A proline in a surface loop sits at the heart of this binding site, with a phenylalanine close by and a short, greasy stretch of helix alongside. The target is a glycoside hydrolase from Mycobacteriales, possibly just one domain of it, and its partner is a 66-residue helical minibinder. Every complex here is a model, and every outcome is a prediction drawn from those models, not a measurement.

Target sequence: MVVPPTGPVTPNPGGTPPTSSGPVLLWETNFTDIAEAMQAWSTQTGRWGQSAGENQFYTPDFSNVSIDANGHLVIEVRRETAPDGAPAPHNYTSARVVTYGKQSVEPPVRIVARLQMPYTQGTLPAFWMVGLEPGHEFDWPRQGEIDIVEYPGFRDDEGRTKWTGNIHGPAAADNTVDVKLHTVGADLGVDLSAGFHDYGIDWYPDRIIWHVDGVETGRVTKAQYEALGGDWTPFSGAWSHYLILNTAVGNPWTGDPDSASQFPQAMRVDWVRVYSLAGVG

Starting binder: MKLEEIVKEQEEKGLKTAEEKIKKLEENLDKKFTEKQKGRMAWIAEARPQMTEKVFAWTIEKLLKL

In silico complex, binder last:
Amino acid sequence: MVVPPTGPVTPNPGGTPPTSSGPVLLWETNFTDIAEAMQAWSTQTGRWGQSAGENQFYTPDFSNVSIDANGHLVIEVRRETAPDGAPAPHNYTSARVVTYGKQSVEPPVRIVARLQMPYTQGTLPAFWMVGLEPGHEFDWPRQGEIDIVEYPGFRDDEGRTKWTGNIHGPAAADNTVDVKLHTVGADLGVDLSAGFHDYGIDWYPDRIIWHVDGVETGRVTKAQYEALGGDWTPFSGAWSHYLILNTAVGNPWTGDPDSASQFPQAMRVDWVRVYSLAGVG
Amino acid sequence: MKLEEIVKEQEEKGLKTAEEKIKKLEENLDKKFTEKQKGRMAWIAEARPQMTEKVFAWTIEKLLKL
Repeated sequence: MVVPPTGPVTPNPGGTPPTSSGPVLLWETNFTDIAEAMQAWSTQTGRWGQSAGENQFYTPDFSNVSIDANGHLVIEVRRETAPDGAPAPHNYTSARVVTYGKQSVEPPVRIVARLQMPYTQGTLPAFWMVGLEPGHEFDWPRQGEIDIVEYPGFRDDEGRTKWTGNIHGPAAADNTVDVKLHTVGADLGVDLSAGFHDYGIDWYPDRIIWHVDGVETGRVTKAQYEALGGDWTPFSGAWSHYLILNTAVGNPWTGDPDSASQFPQAMRVDWVRVYSLAGVG
Repeated sequence: MKLEEIVKEQEEKGLKTAEEKIKKLEENLDKKFTEKQKGRMAWIAEARPQMTEKVFAWTIEKLLKL
């Protein structure tokens, strides 16, 4: 757990003038070594996402999840026989790391990760988060999901420059029905897999604002979501979310890997930082 | 910070817990891991409850090749 810095000011509209400052760091992971990473992150093992058509087996093994000499978390996808022995197309290993049980976030908050994304046909590297609704922490979509970045890989290079962010949550009429709202997708004009970029959100109780390298790339509001028949409760601050980093292999968006796909593929994570925005005002 | 929160934070940081879990794995396998292997084990040891015996064997086989 990262202890928030001792700051001189809480934003308070009472009697004396506030001495608020900008965003206040609550916690971070710099991936200097595994012990530092484990303060906030755990691995998840198994076929998470198989029901959504994904082909990978997530492992805790050093070949799929490690800290390199530059202090980067490396999530590496390999085409190989998985630990459960499943035949093609389920012959991929990867990693999924989560803050579940160790850290959580709640608005108003800025969450940023500095990532270098892989790109090949059939992979879906992502940085995202899922709500900790009491009693329903695994009852998707009612608990809410915020996708800070999803970077699907295709056979052609058109996807290399495109950023995607979205939310998933319950329909107001039926909390088992997903109402998805993505931002207007942005073509950023640069190959995001060619280097590190800062992917983040500013999450407020009534809106979520995405940014890449400090520049707003999209936003969604409570009003927009409700107009689609969605129930904003999971995004309102009613409960916190935990963070996830993973690379999936195979899904309806990209399709499966094919003969053009290149493995291994790695996501590299330089750091994750979480700031309170409560003093911003 | 309360004492309970300090103890929980230390356990959640994984430093002591990882060493204890590694030692328990050594006892269960009747094998000593090298320091390089131990440096890679923290997440494996933490993830042990999520694994079937088949998955654990696969994981240990890869570790032992180091």

The binder meets the target mainly through its third and fourth helices. Each design is built on the best one so far, the incumbent, and compared with it.

Q: What happens when the binder's arginine 40, in helix 3, is changed to lysine?

A: The result is a large predicted loss. Arg40 rests against the target's Phe62, while the lysine design has no reliable modeled pose. The charge is the same, so perhaps arginine's flat guanidinium group suits the aromatic ring better than a compact amine does. The starting design stays.

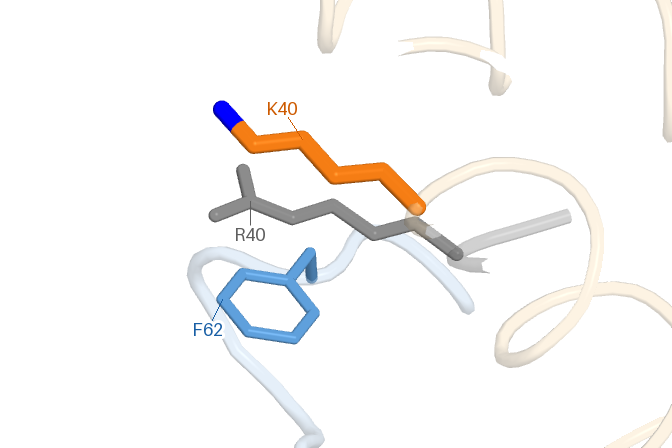
Arginine 40 to lysine near the target's Phe62, overlaid on the earlier pose, with the old side chain gray, the new one orange and target residues blue. Throughout, dashed lines are the polar contacts of just the one model drawn; the discussion ignores those that don't recur across predictions.

Q: How about glutamate 9 to histidine, in the binder's first helix?

A: Predicted affinity falls sharply. Glu9 only grazes the target's Met1, yet with histidine the model cannot place the binder with confidence. So faint a contact does not explain the drop, and the substitution is left behind.

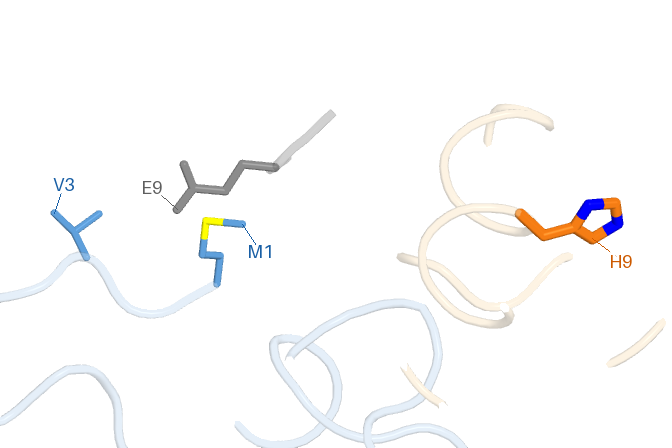
Glutamate 9 to histidine, overlaid on the earlier pose, with the target's Met1 and Val3.

Q: Suppose the binder takes tryptophan 43 to histidine, isoleucine 44 to phenylalanine and lysine 62 to arginine together?

A: It is expected to be a much weaker binder, and no dependable pose emerges. In helix 3 of the incumbent, Trp43 lies against the target's Ile34, Ala37, Met38, Thr43, Val65 and Leu73 and hydrogen-bonds to the backbone of Trp41, while the binder's Ile44 covers the target's Pro60. Lys62, in helix 4, touches the target's Asp61, hydrogen-bonds to Ser63 and forms a salt bridge with Glu80. A small, polar histidine seems a poor match for Trp43's hydrophobic surroundings, but no single substitution can be blamed.

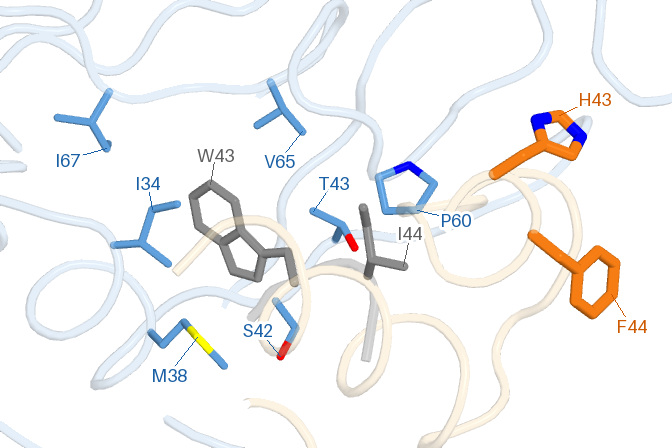
Tryptophan 43 to histidine and isoleucine 44 to phenylalanine, overlaid on the earlier pose, with target residues including Ile34, Met38, Pro60 and Val65.

Q: What about isoleucine 44 to lysine, glutamate 46 to methionine and lysine 62 to glutamate?

A: This design is predicted to bind far more weakly, and its placement is uncertain. The binder's Glu46, in helix 3, had touched the target's Met38, hydrogen-bonded to Ser42 and paired with Lys102, a salt bridge methionine cannot make. The other substitutions would put a charge on the target's Pro60 and an acid beside its Asp61 and Glu80. Any of these could contribute, and none is kept.

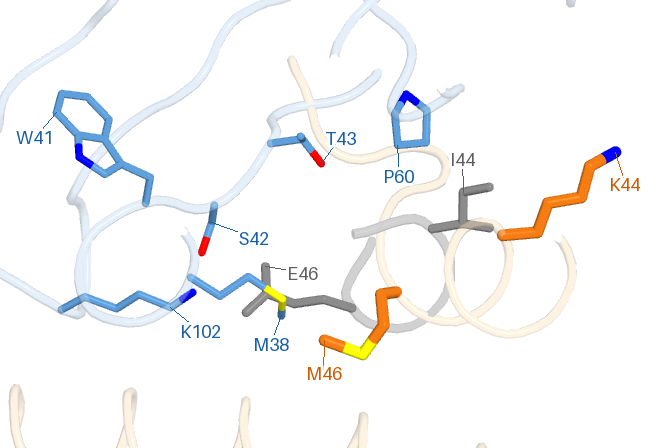
Isoleucine 44 to lysine and glutamate 46 to methionine, overlaid on the earlier pose, with the target's Met38, Ser42, Pro60 and Lys102.

Q: What does glutamine 50 to arginine do, late in the binder's third helix?

A: It brings a predicted loss. Gln50 hydrogen-bonds to the backbone of the target's Thr43 and Thr45 and nestles against Gln44 and Thr45. The arginine design yields no trustworthy pose, possibly because a long, charged side chain is hard to fit so close to that loop. Glutamine stays.

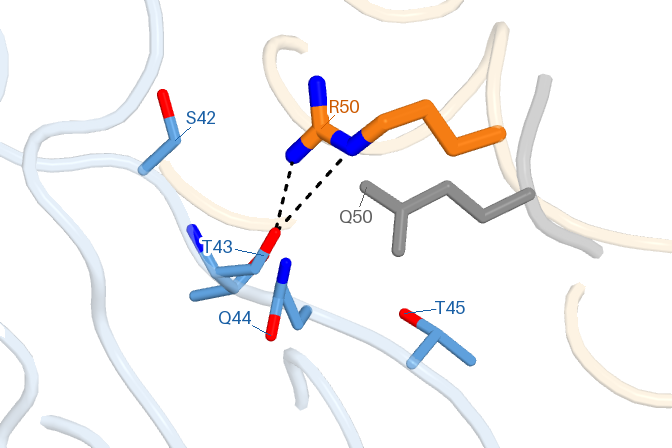
Glutamine 50 to arginine beside the target's Thr43, Gln44 and Thr45.

Q: How does the binder fare with glutamate 12 to phenylalanine, arginine 40 to leucine and isoleucine 44 to histidine?

A: Predicted affinity falls a long way, and the model settles on no convincing complex. Glu12, in helix 1, had no lasting target contact, whereas Arg40 and Ile44 lay on the target's Phe62 and Pro60. Disturbing that loop's partners is a plausible cause, though the effects cannot be separated. The starting design remains the incumbent.

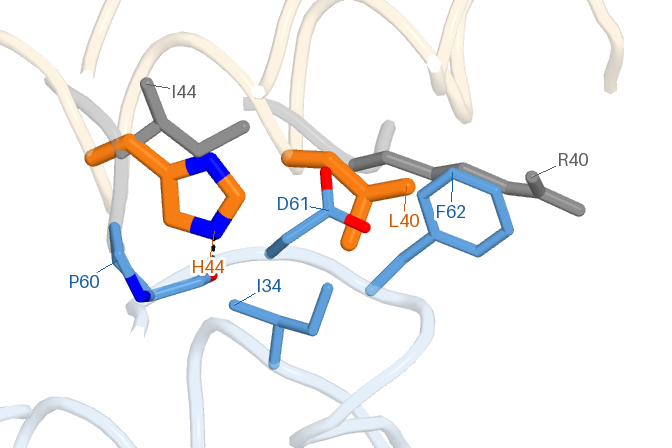
Isoleucine 44 to histidine and arginine 40 to leucine, with the target's Ile34, Pro60, Asp61 and Phe62.

Q: And glutamate 11 to serine, in the binder's first helix?

A: This one is a predicted gain. Neither side chain holds a contact with the target, and elsewhere the binder's Trp43 loses touch with the target's Leu73, so the contacts do not account for the improvement. The Ser11 design becomes the incumbent.

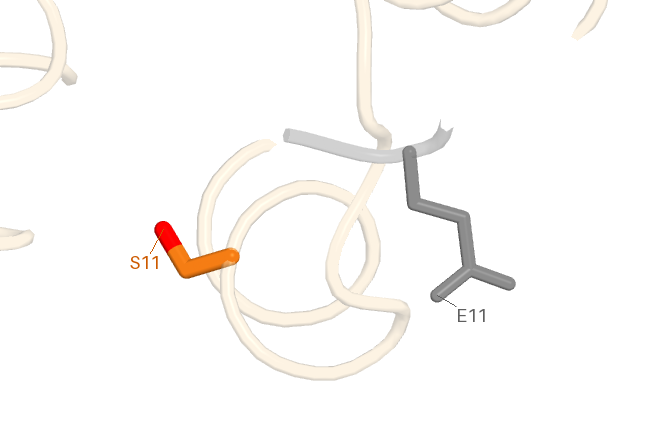
Glutamate 11 to serine, with the old binder overlaid on the new pose and no target residue near enough to draw.

Q: What comes of changing the binder's arginine 40 to glutamine?

A: The design is predicted to bind more tightly. In the incumbent, Arg40 leans on the target's Ile34 and Phe62. Glutamine keeps that packing and adds hydrogen bonds to the backbone of Pro60 and Val65. Its amide can both donate and accept hydrogen bonds, and it apparently has the right reach for this loop, which may be what lysine lacked. Gln40 is carried forward.

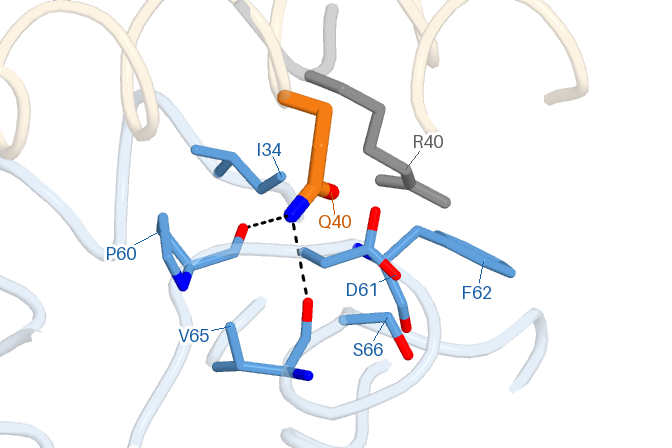
Arginine 40 to glutamine among the target's Ile34, Pro60, Phe62 and Val65.

Q: What if the binder's glutamate 9 becomes glutamine?

A: Predicted affinity is essentially unchanged. Neither residue maintains contact with the target. The negative charge therefore looks dispensable, which leaves the histidine result unexplained. The incumbent keeps Glu9.

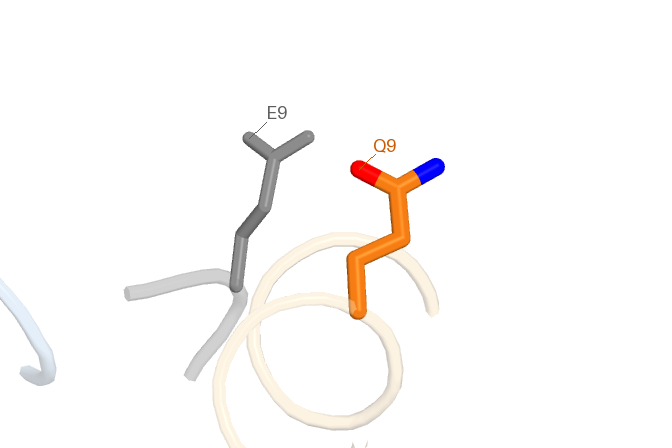
Glutamate 9 to glutamine, with the old binder overlaid on the new pose and no target residue in range.

Q: How does lysine 36 to phenylalanine, in the binder's third helix, turn out?

A: It gives a large predicted loss. Lys36 lies against the target's Phe62, and the phenylalanine design has no credible pose. Pairing aromatic rings can be favorable, but here a rigid ring may crowd a spot that flexible lysine can adapt to. Lys36 stays.

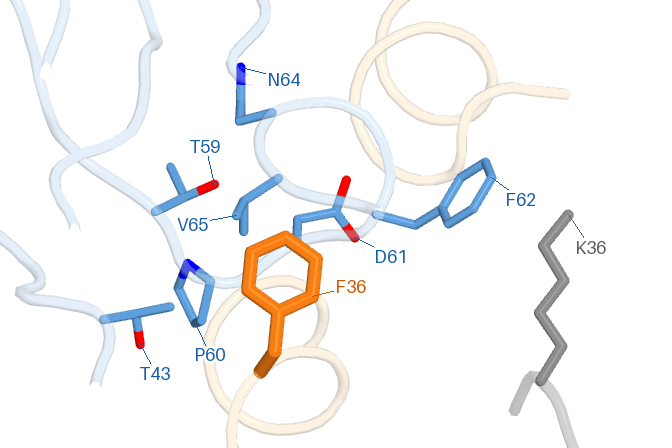
Lysine 36 to phenylalanine, overlaid on the earlier pose, with target residues including Pro60, Asp61 and Phe62.

Q: What happens with the binder's tryptophan 43 to phenylalanine?

A: Predicted binding holds about level. The incumbent's tryptophan contacts the target's Ile34, Ala37, Thr43 and Val65, and phenylalanine trades Ala37 for Met38 while keeping the rest. A smaller nonpolar ring seems enough for this patch. With no clear advantage to switching, Trp43 remains.

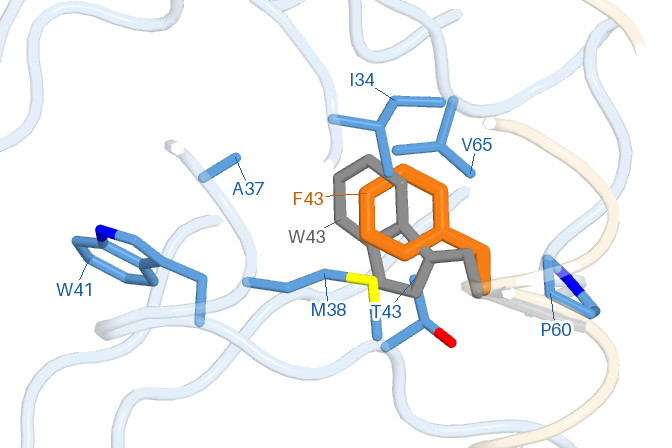
Tryptophan 43 to phenylalanine against the target's Ile34, Ala37, Met38, Thr43 and Val65.

Q: Suppose glutamine 10 goes to methionine, lysine 21 to tyrosine and lysine 31 to isoleucine?

A: Predicted affinity rises substantially. These positions lie in the binder's helix 1, helix 2 and a loop, respectively, and none steadily touches the target before or after. New contacts appear elsewhere, with the binder's Met51 reaching the target's Thr45 and the binder's Thr59 reaching Pro60. The more hydrophobic residues might steady the binder's own fold, but that is an inference, and the credit belongs to the set. All three enter the new incumbent.

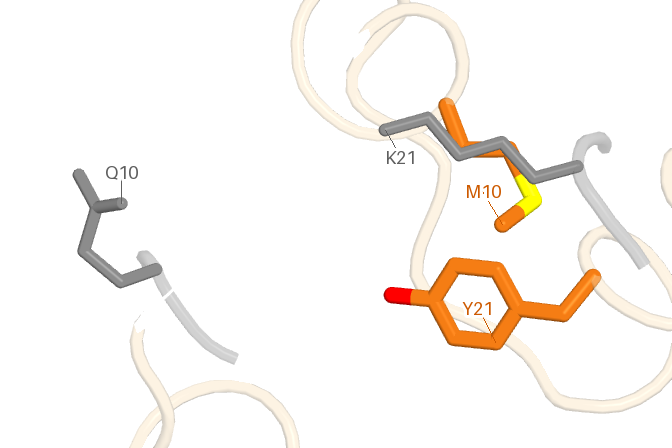
Glutamine 10 to methionine and lysine 21 to tyrosine, with the old binder overlaid on the new pose and no target residue close enough to show.

Q: What is the effect of lysine 62 to valine, in the binder's fourth helix?

A: The design is expected to be a weaker binder. Valine still touches the target's Asp61 but gives up the salt bridge with Glu80. That suggests this acidic edge of the site prefers a long, positive side chain, and Lys62 is retained.

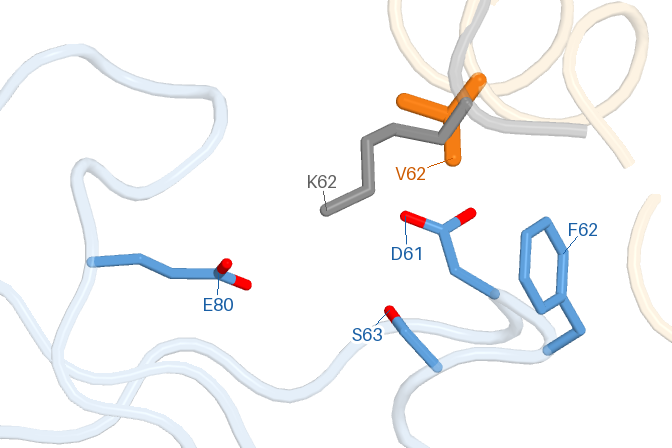
Lysine 62 to valine near the target's Asp61 and Glu80.

Q: How about the binder's glutamine 50 to threonine?

A: Predicted affinity falls. Threonine just brushes the target's Thr45, losing glutamine's backbone hydrogen bonds and close packing along that loop. The binder's Glu46 also stops packing against the target's Ser42. Threonine is short and branched near the backbone, so either lost contacts or a poorer fit in the helix could matter. The incumbent stands.

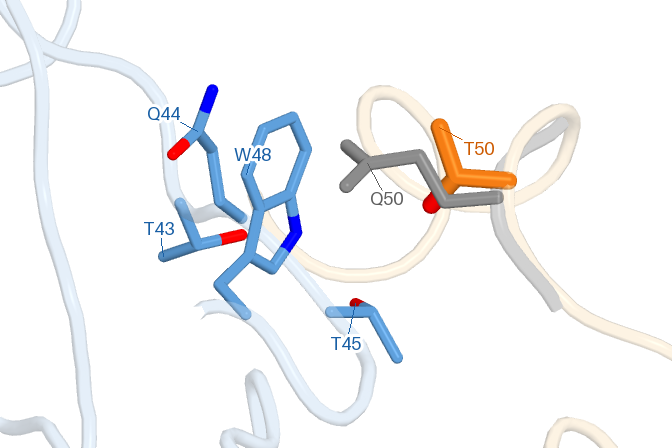
Glutamine 50 to threonine beside the target's Thr43, Gln44 and Thr45.

Q: And the binder's glutamine 50 to alanine?

A: There is no appreciable change in predicted affinity. Alanine also gives up the hydrogen bonds and only skims the target's Thr45, while the binder's Thr59 slips off Pro60. Those bonds thus appear dispensable. Alanine is small and favors helices, so threonine's branching and arginine's bulk or charge are likelier reasons for their predicted losses. The incumbent keeps Gln50.

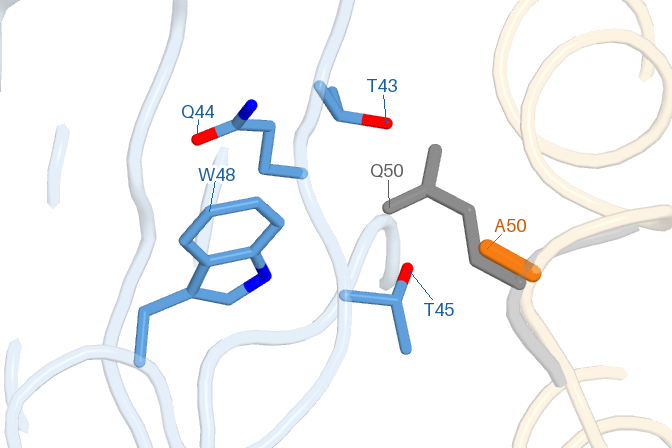
Glutamine 50 to alanine beside the target's Thr43, Gln44 and Thr45.

The best design overall carries glutamine 10 to methionine, glutamate 11 to serine, lysine 21 to tyrosine, lysine 31 to isoleucine and arginine 40 to glutamine. Its interface is modeled with confidence, and it is predicted to bind far more tightly than the starting design.

Final binder: MKLEEIVKEMSEKGLKTAEEYIKKLEENLDIKFTEKQKGQMAWIAEARPQMTEKVFAWTIEKLLKL

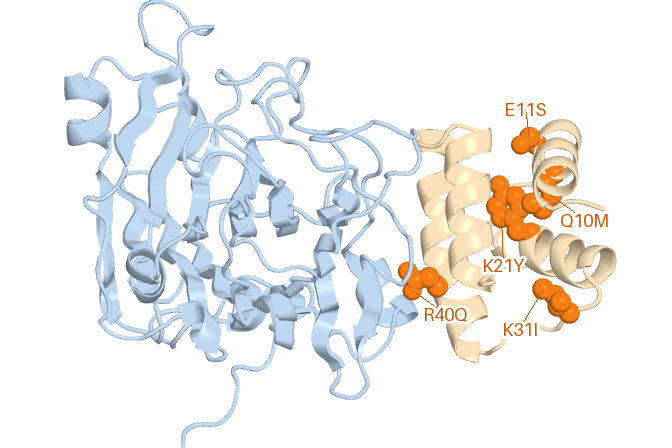
The whole final complex, with the target pale blue, the binder pale orange and side chains that differ from the start as orange spheres.

So what does this target want? The predictions favor a nonpolar aromatic ring at binder position 43, tryptophan or phenylalanine, on the patch around the target's Ile34, Met38 and Val65. They favor glutamine at 40 to engage the backbone of the target's Pro60 and Val65, lysine at 36 beside Phe62, and lysine at 62 opposite Glu80. Position 50 accepts glutamine or alanine.

The best model also covers the target's Pro60 with the binder's Ile44, Ala47, Met51 and Thr59, and its Pro83 with the binder's Val55 and Trp58, while the binder's Glu46 pairs with the target's Lys102. None of these was tested alone. Away from the interface, the predictions favor Ser11 and the combination of Met10, Tyr21 and Ile31 in the binder.

The binder substitutions they argue against are histidine at 9, phenylalanine at 36, lysine at 40, arginine or threonine at 50, and valine at 62. Every design that replaced Ile44 also suffered a large predicted loss, though always alongside other substitutions.